Substitutions in a minibinder designed against an HTH cro/C1-type domain-containing protein

The starting design was a helical minibinder of 94 residues, modelled lying across both a helical region and a strand-rich region of its target, an HTH cro/C1-type domain-containing protein.

Target sequence: MDIGSRLQSVRTGKGLSQRELAKRVGVTNSTISLIEQNKVSPSVSSLKKVLDGIPISLADFFTLDMDNDSQDGPFYSADDLPDLGNNDIHYFLVGKRRGARQMCILREVMPPGSDTGETMLAHDGEEGGVIVQGQVEITVGDRIRVLGPGEAYYFESRTPHRFRNVGSEPAILVSASTPPTF

Starting design: SKKRTAEFDESLRDLLVIFKARYEAAGDTSGAAHLQKMIDMVDRGEDFSEGEYRAAMIRFPGDPDLLLMLKFFRDNLEDLDMEELEEEARRRHQ

Predicted structure:
Amino acid sequence: MDIGSRLQSVRTGKGLSQRELAKRVGVTNSTISLIEQNKVSPSVSSLKKVLDGIPISLADFFTLDMDNDSQDGPFYSADDLPDLGNNDIHYFLVGKRRGARQMCILREVMPPGSDTGETMLAHDGEEGGVIVQGQVEITVGDRIRVLGPGEAYYFESRTPHRFRNVGSEPAILVSASTPPTF
Amino acid sequence: SKKRTAEFDESLRDLLVIFKARYEAAGDTSGAAHLQKMIDMVDRGEDFSEGEYRAAMIRFPGDPDLLLMLKFFRDNLEDLDMEELEEEARRRHQ
């Protein structure tokens, strides 16, 4: 799921061609097309101007109930897991269905030098994981350890914690946390 | 250049408030509190660290609307204003 495909869905739902929307906004057809293809990323101001041509508010655009139920499971290919990360740490979500889930499972890819940050994390619940590849420095409270393949961690999430890849290669881990809190 | 603008902050804050209200209405007070923490960070002019985004993904993994919104606001490096969008479109059309 991405901004471009959501824009296309909203535009076509209103019966507008790319050309018609571009005309309303005062831009070229190519600009609308590139945004919808995710070839360019509009600023907040630019996205608002495009959405005014439909029209739809920014708030409504981000609160649409988009249906991802085609990925019902129980089995998923590696390409089916949505990446909730960006150019830094990748968080591939397992079992992304909306509903009463009891746990969150992620396949995480941490490039060299990636870091969850000096301001340590703390939140309700429990979490644990296993390192699959590379090395991850994990801080839990005042304890620090570098974990490698096959090694694992488990702690109550309200304890301050931080993850860093201090190695020279990508680290891969599988993590689980509970409760899923929605 | 992509500096945080008043419009950026106002839009992000307004959306976080909307999502917080939805979690409150659903009885998820812990989720609402997490979103309030994020609202407070925006009000102080703070950027969300990678750790803050990870915490949100762990807390709200089944909310694709919220996660899409957070991802959009997170990555400003490729964001283009209208003039830049038109220039890029001209460049690619040649």

Binder helices 1 and 4 covered a nonpolar patch around target Ile3, Val44 and Phe62. Helix 3 lay against the strands bearing target Tyr91, Glu108 and Glu127, while helix 5 and the loop before it followed the target surface from Val27 to Lys49. All structures and outcomes here were computed, with each verdict resting on a predicted interface and none on an experiment.

1. The first mutant carried isoleucine in place of Met57 and threonine in place of Glu86. It came out ahead of the starting design in the prediction and became the best design so far. Ile57 kept the contacts with target Leu84 and Tyr91 and added Leu106, whereas Thr86 gave up hydrogen bonds to target Thr28 and Thr31. Fuller nonpolar packing at position 57 may have outweighed that loss, although neither substitution was tested alone.

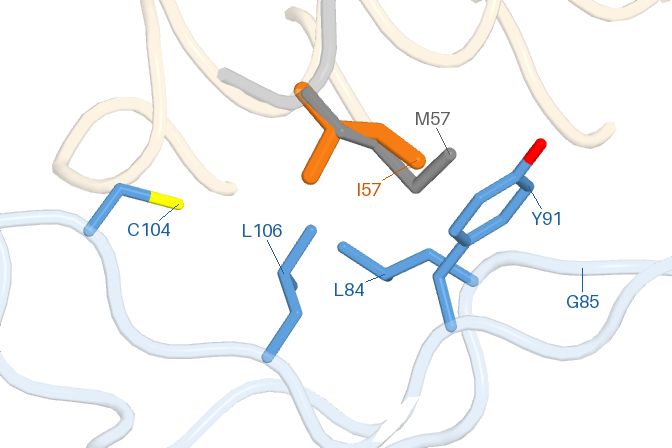
Isoleucine (orange) in place of binder Met57 (gray), with target residues including Leu84, Tyr91 and Leu106 in blue. The close-ups each come from a single predicted structure, whose polar contacts are dashed; some don't hold up in repeat predictions, and the text doesn't count them.

2. The next mutant had tyrosine in place of Ile18, lysine in place of Ala55, glutamate in place of Lys71 and valine in place of Leu85. It scored far below the best design so far and was set aside. Position 55 lost its contact with target His123, and position 71 lost both target Leu84 and a hydrogen bond to the Gly85 backbone. Val85 met target Thr31 and Ile35 but no longer Val40 or Pro42. Any of these losses could have contributed.

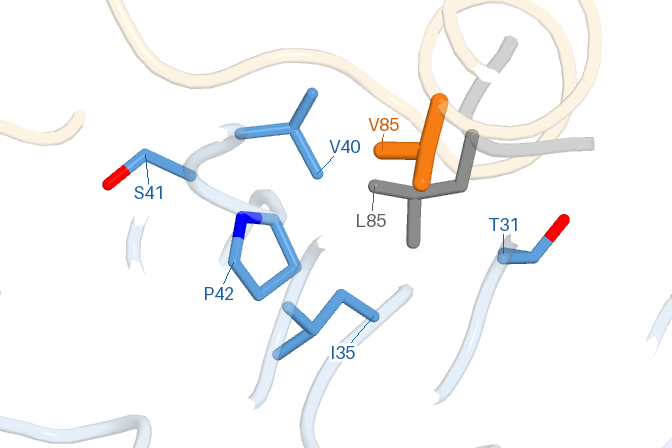
Valine in place of binder Leu85, with the earlier binder laid onto the new pose, near target Thr31, Ile35, Val40 and Pro42.

3. Glycine in place of Asp79, made alone, was predicted to be advantageous and was carried forward. The aspartate had rested against target Ser43, while the glycine only grazed Ser41, Pro42 and Ser43, so the contacts did not explain the gain. Glycine's backbone freedom may have helped the binder loop settle.

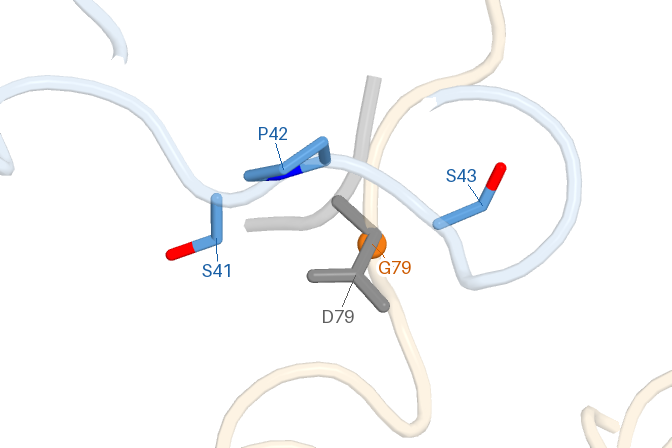
Glycine in place of binder Asp79, beside target Ser41, Pro42 and Ser43.

4. Alanine in place of Ser11, asparagine in place of Asp28, serine in place of Pro61 and phenylalanine in place of Leu68 were together predicted to be harmful and were not kept. Ala11 could not form the serine's hydrogen bond to target Lys48, and position 61 lost touch with target Arg101. New contacts, from Phe68 to target Phe61 and from Asn28 to target Phe182, apparently did not compensate.

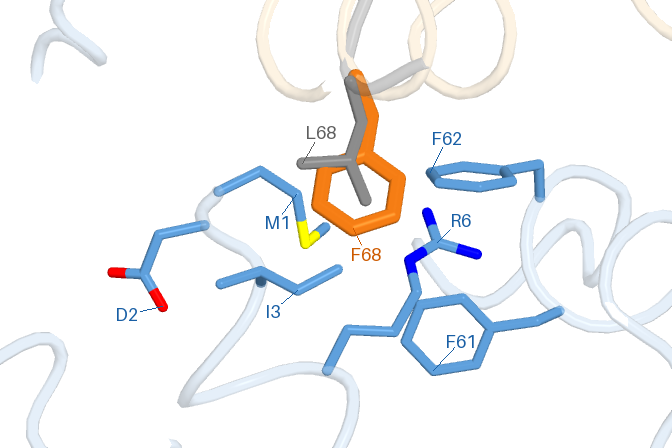
Phenylalanine in place of binder Leu68, among target Met1, Ile3, Arg6, Phe61 and Phe62.

5. With valine in place of Asp63 and lysine in place of Met82, the mutant came out behind in the prediction and was dropped. Met82 had lain against target Val27, Ser46 and Lys49, whereas the lysine turned toward Val25 and Gly26, perhaps repelled by Lys49. Position 63 lost a faint contact with target Arg98, and the salt bridge from binder Asp65 to that arginine also disappeared.

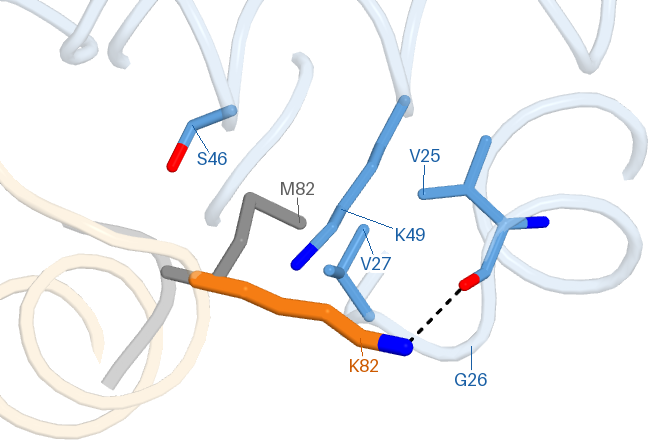
Lysine in place of binder Met82, near target Val25, Val27, Ser46 and Lys49.

6. A mutant with isoleucine in place of Glu7 and tyrosine in place of His93 was expected to be a weaker binder and was not retained. Target Lys48 lost both its salt bridge to binder Glu7 and its hydrogen bond to binder Ser11. Tyr93 reached target Leu34 but lacked the histidine's hydrogen bond to Ser30. Trading these polar interactions for nonpolar contact probably accounted for the decline.

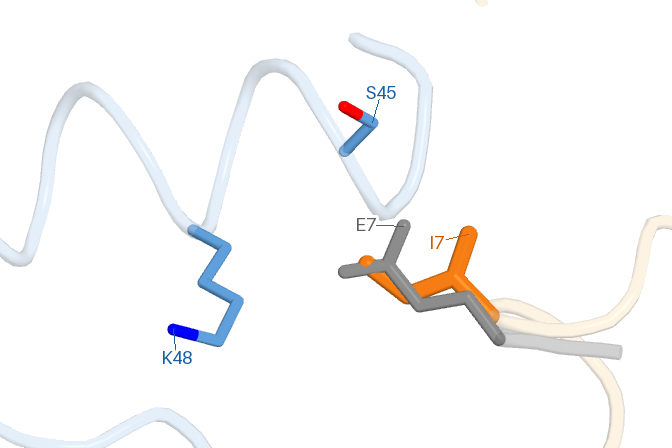
Isoleucine in place of binder Glu7, beside target Ser45 and Lys48.

7. Methionine in place of Leu68 was predicted to be tolerated, with essentially no change, and the leucine stayed. Both side chains touched target Met1, Asp2, Ile3, Arg6 and Phe62, suggesting that this site accepted either shape of medium-sized nonpolar residue.

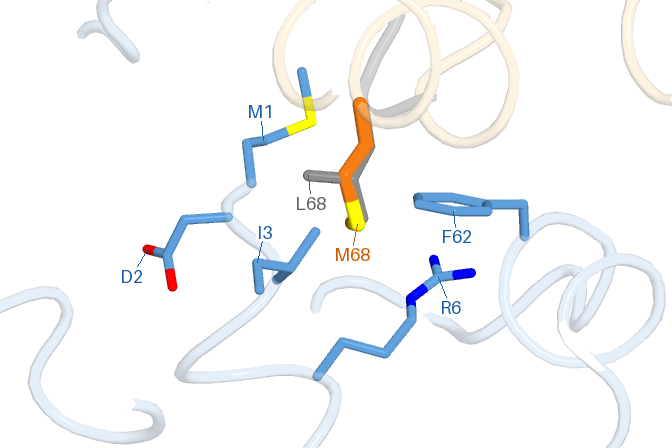
Methionine in place of binder Leu68, among target Met1, Asp2, Ile3, Arg6 and Phe62.

8. Isoleucine in place of Arg22, combined with phenylalanine in place of Arg74, was predicted to be severely damaging, and both were discarded. Ile22 touched target Met66 but could not replace the salt bridge to target Asp65, and Phe74 found no lasting partner where the arginine had brushed the target loop around Asn86. The binder also shifted, and its Glu50 lost a hydrogen bond to target Tyr91. One or both arginines may have helped set the binder's position.

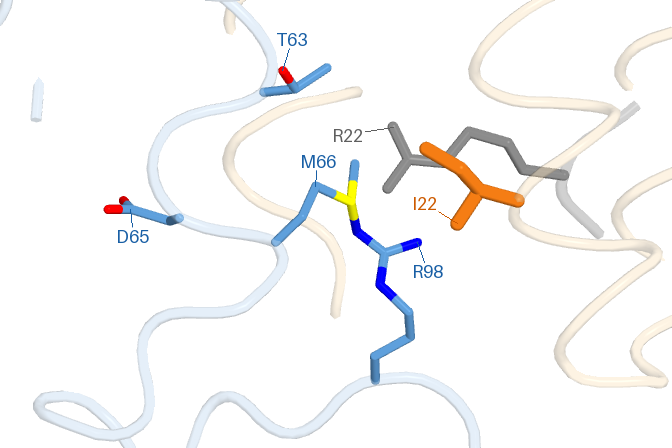
Isoleucine in place of binder Arg22, near target Thr63, Asp65, Met66 and Arg98.

9. This mutant had tyrosine in place of Phe8, alanine in place of Asn76, phenylalanine in place of Leu85 and glutamate in place of Thr86. It scored above the best design so far and replaced it. Phe85 kept target Val40 and Pro42 and also reached Thr31, Leu34, Ile35 and Ser41. Glu86, the starting residue, restored the hydrogen bonds to target Thr28 and Thr31. Tyr8 stayed on target Val44, and Ala76 rested on target Ser43, giving up a hydrogen bond to the Pro42 backbone. The richer contacts of helix 5 were a plausible cause, but no substitution was isolated.

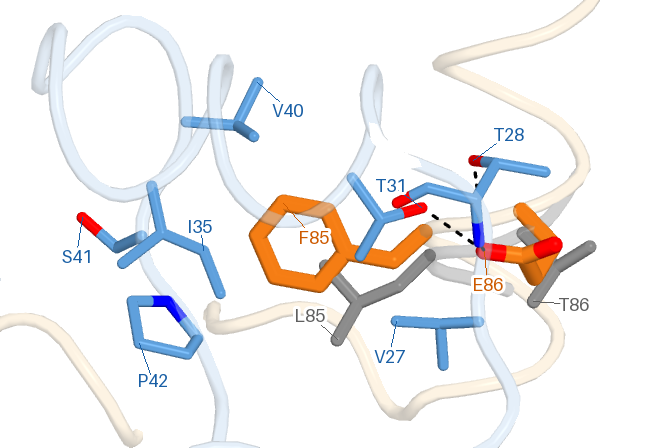
Phenylalanine in place of binder Leu85 and glutamate in place of Thr86, near target Thr28, Thr31, Ile35 and Val40.

10. Serine in place of Glu52, tyrosine in place of Arg54, threonine in place of Met82 and valine in place of Ala89 put the mutant far behind in the prediction, and none was kept. Tyr54 still touched target Tyr91 but, being uncharged, lost the salt bridges to Glu108 and Glu127, which may have been the main cost. Position 82 also lost its backbone hydrogen bond to target Ser46. Position 52 had made little contact to begin with, and Val89 added target Thr31.

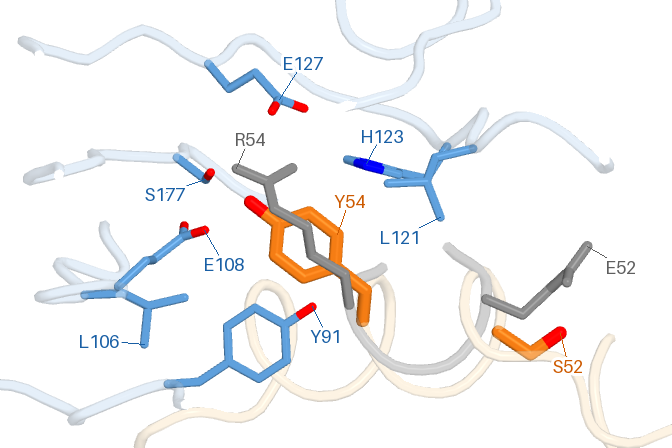
Tyrosine in place of binder Arg54 and serine in place of Glu52, near target Tyr91, Glu108, Leu121 and Glu127.

11. Glutamate in place of Asp65, tyrosine in place of Phe72, proline in place of Asp75 and aspartate in place of Glu86 were introduced together. The mutant was expected to be a much weaker binder and was set aside. Glu65 kept the salt bridges to target Arg6 and Arg98, and Asp86 kept the hydrogen bonds to target Thr28 and Thr31. Pro75 lost a hydrogen bond to target Asn86 and may have strained helix 4, since proline lacks a backbone amide hydrogen. Tyr72 gained hydrogen bonds to the target backbone, though a hydroxyl in that nonpolar site may have carried its own cost.

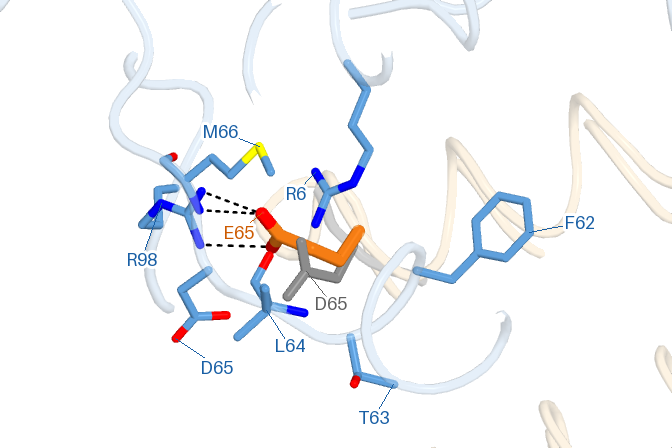
Glutamate in place of binder Asp65, near target Arg6, Phe62, Asp65 and Arg98.

12. Valine in place of Glu50 and isoleucine in place of Met69 were predicted to be harmless but no improvement, so the best design so far stood. Val50 lost a hydrogen bond to target Tyr91 but also removed a negative charge from beside target Asp88, effects that may have cancelled. Ile69 touched target Phe62 as the methionine had.

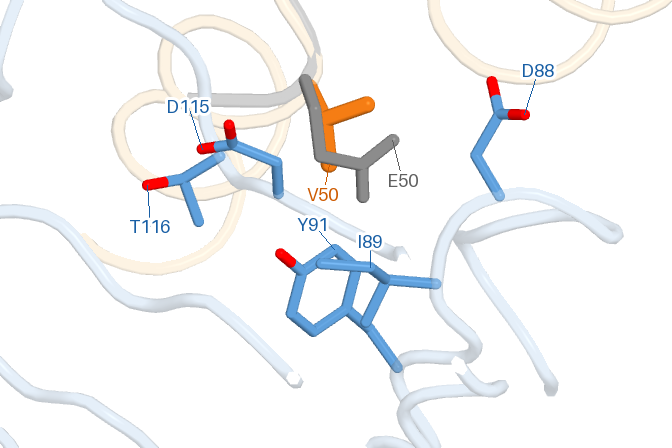
Valine in place of binder Glu50, near target Asp88, Ile89, Tyr91 and Thr116.

13. With tyrosine in place of Ala55 and valine in place of Leu67, the mutant scored far below the best design so far and was dropped. The direct contacts explained little, since Tyr55 still met target His123 and Val67 met target Met1 as well as Leu84. Elsewhere, binder Ile58, Asp65 and Lys71 lost interactions with target His123, Arg98 and Leu84, respectively. The bulk of tyrosine, or valine's poorer fit to a helix, may have unsettled them.

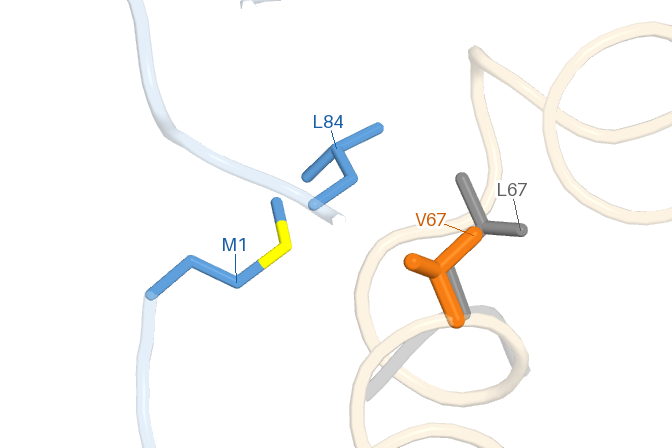
Valine in place of binder Leu67, beside target Met1 and Leu84.

14. Asparagine in place of Asp65 and isoleucine in place of Phe85 left the prediction about level and were not adopted. Asn65 replaced the salt bridges to target Arg6 and Arg98 with a hydrogen bond to Arg6, a loss perhaps offset by relief of repulsion from target Asp65 and Asp67. Ile85 covered less than the ring had but retained target Thr31, Ile35, Val40 and Pro42.

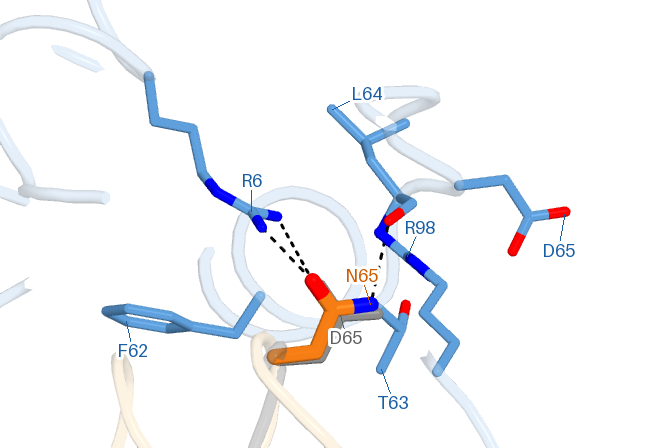
Asparagine in place of binder Asp65, near target Arg6, Phe62, Thr63 and Arg98.

15. Leucine in place of Glu7, tyrosine in place of Asp65, histidine in place of Lys71 and leucine in place of Phe73 were jointly predicted to be very harmful and were discarded. Leu7 lost the salt bridge to target Lys48, and Tyr65 lost those to target Arg6 and Arg98, though it gained a hydrogen bond to Asp69. His71 no longer held target Leu84 or Gly85, and Leu73 scarcely reached target Val44. The decline could not be assigned to any one loss.

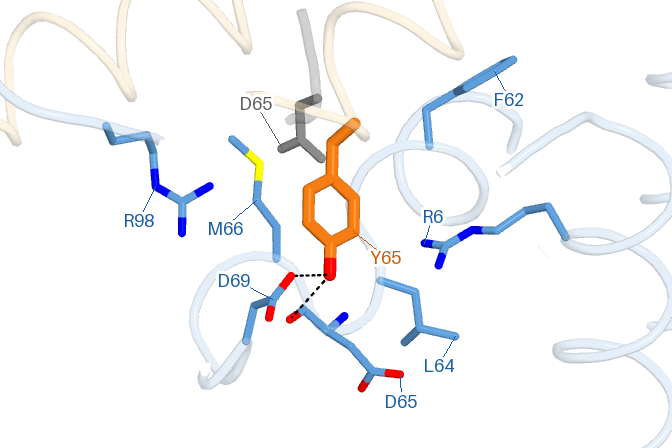
Tyrosine in place of binder Asp65, near target Arg6, Asp65, Met66, Asp69 and Arg98.

The best design overall was mutant 9, which came out far ahead of the start and had a confidently predicted interface. It differed from the start by tyrosine in place of Phe8, isoleucine in place of Met57, alanine in place of Asn76, glycine in place of Asp79 and phenylalanine in place of Leu85.

Final design: SKKRTAEYDESLRDLLVIFKARYEAAGDTSGAAHLQKMIDMVDRGEDFSEGEYRAAIIRFPGDPDLLLMLKFFRDALEGLDMEEFEEEARRRHQ

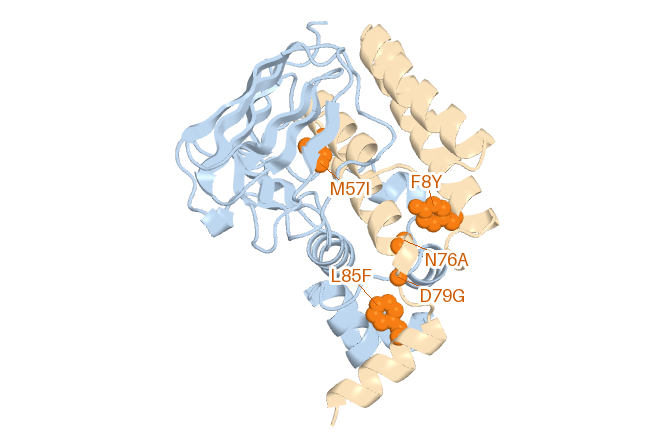
The whole final complex, with the target in pale blue, the binder in pale orange and the side chains that differ from the start as orange spheres.

Against this target, the predictions favored nonpolar side chains in three areas. Binder Leu15, Phe72 and either leucine or methionine at 68 covered the patch around target Phe62. Binder Ile57 lay against target Leu84, Tyr91 and Leu106. On helix 5, Met82 met target Val27, and a large nonpolar residue at 85 covered target Ile35, Val40 and Pro42. Glycine at binder position 79 was the only gain traced to a single substitution.

Around these areas, the favored designs paired binder Glu7 with target Lys48, binder Arg22 with target Asp65, and binder Arg54 with target Glu108 and Glu127, while binder Lys71 and Glu86 supplied hydrogen bonds. Binder position 65 appeared to accept aspartate or asparagine, and positions 50 and 69 also had some latitude. The predictions disfavored mutants that removed the charged residues at binder positions 7, 22, 54 or 71, enlarged Ala55, replaced Met82 with a polar residue, or put valine at 67 or proline at 75, although each of these cautions rested on substitutions made in combination.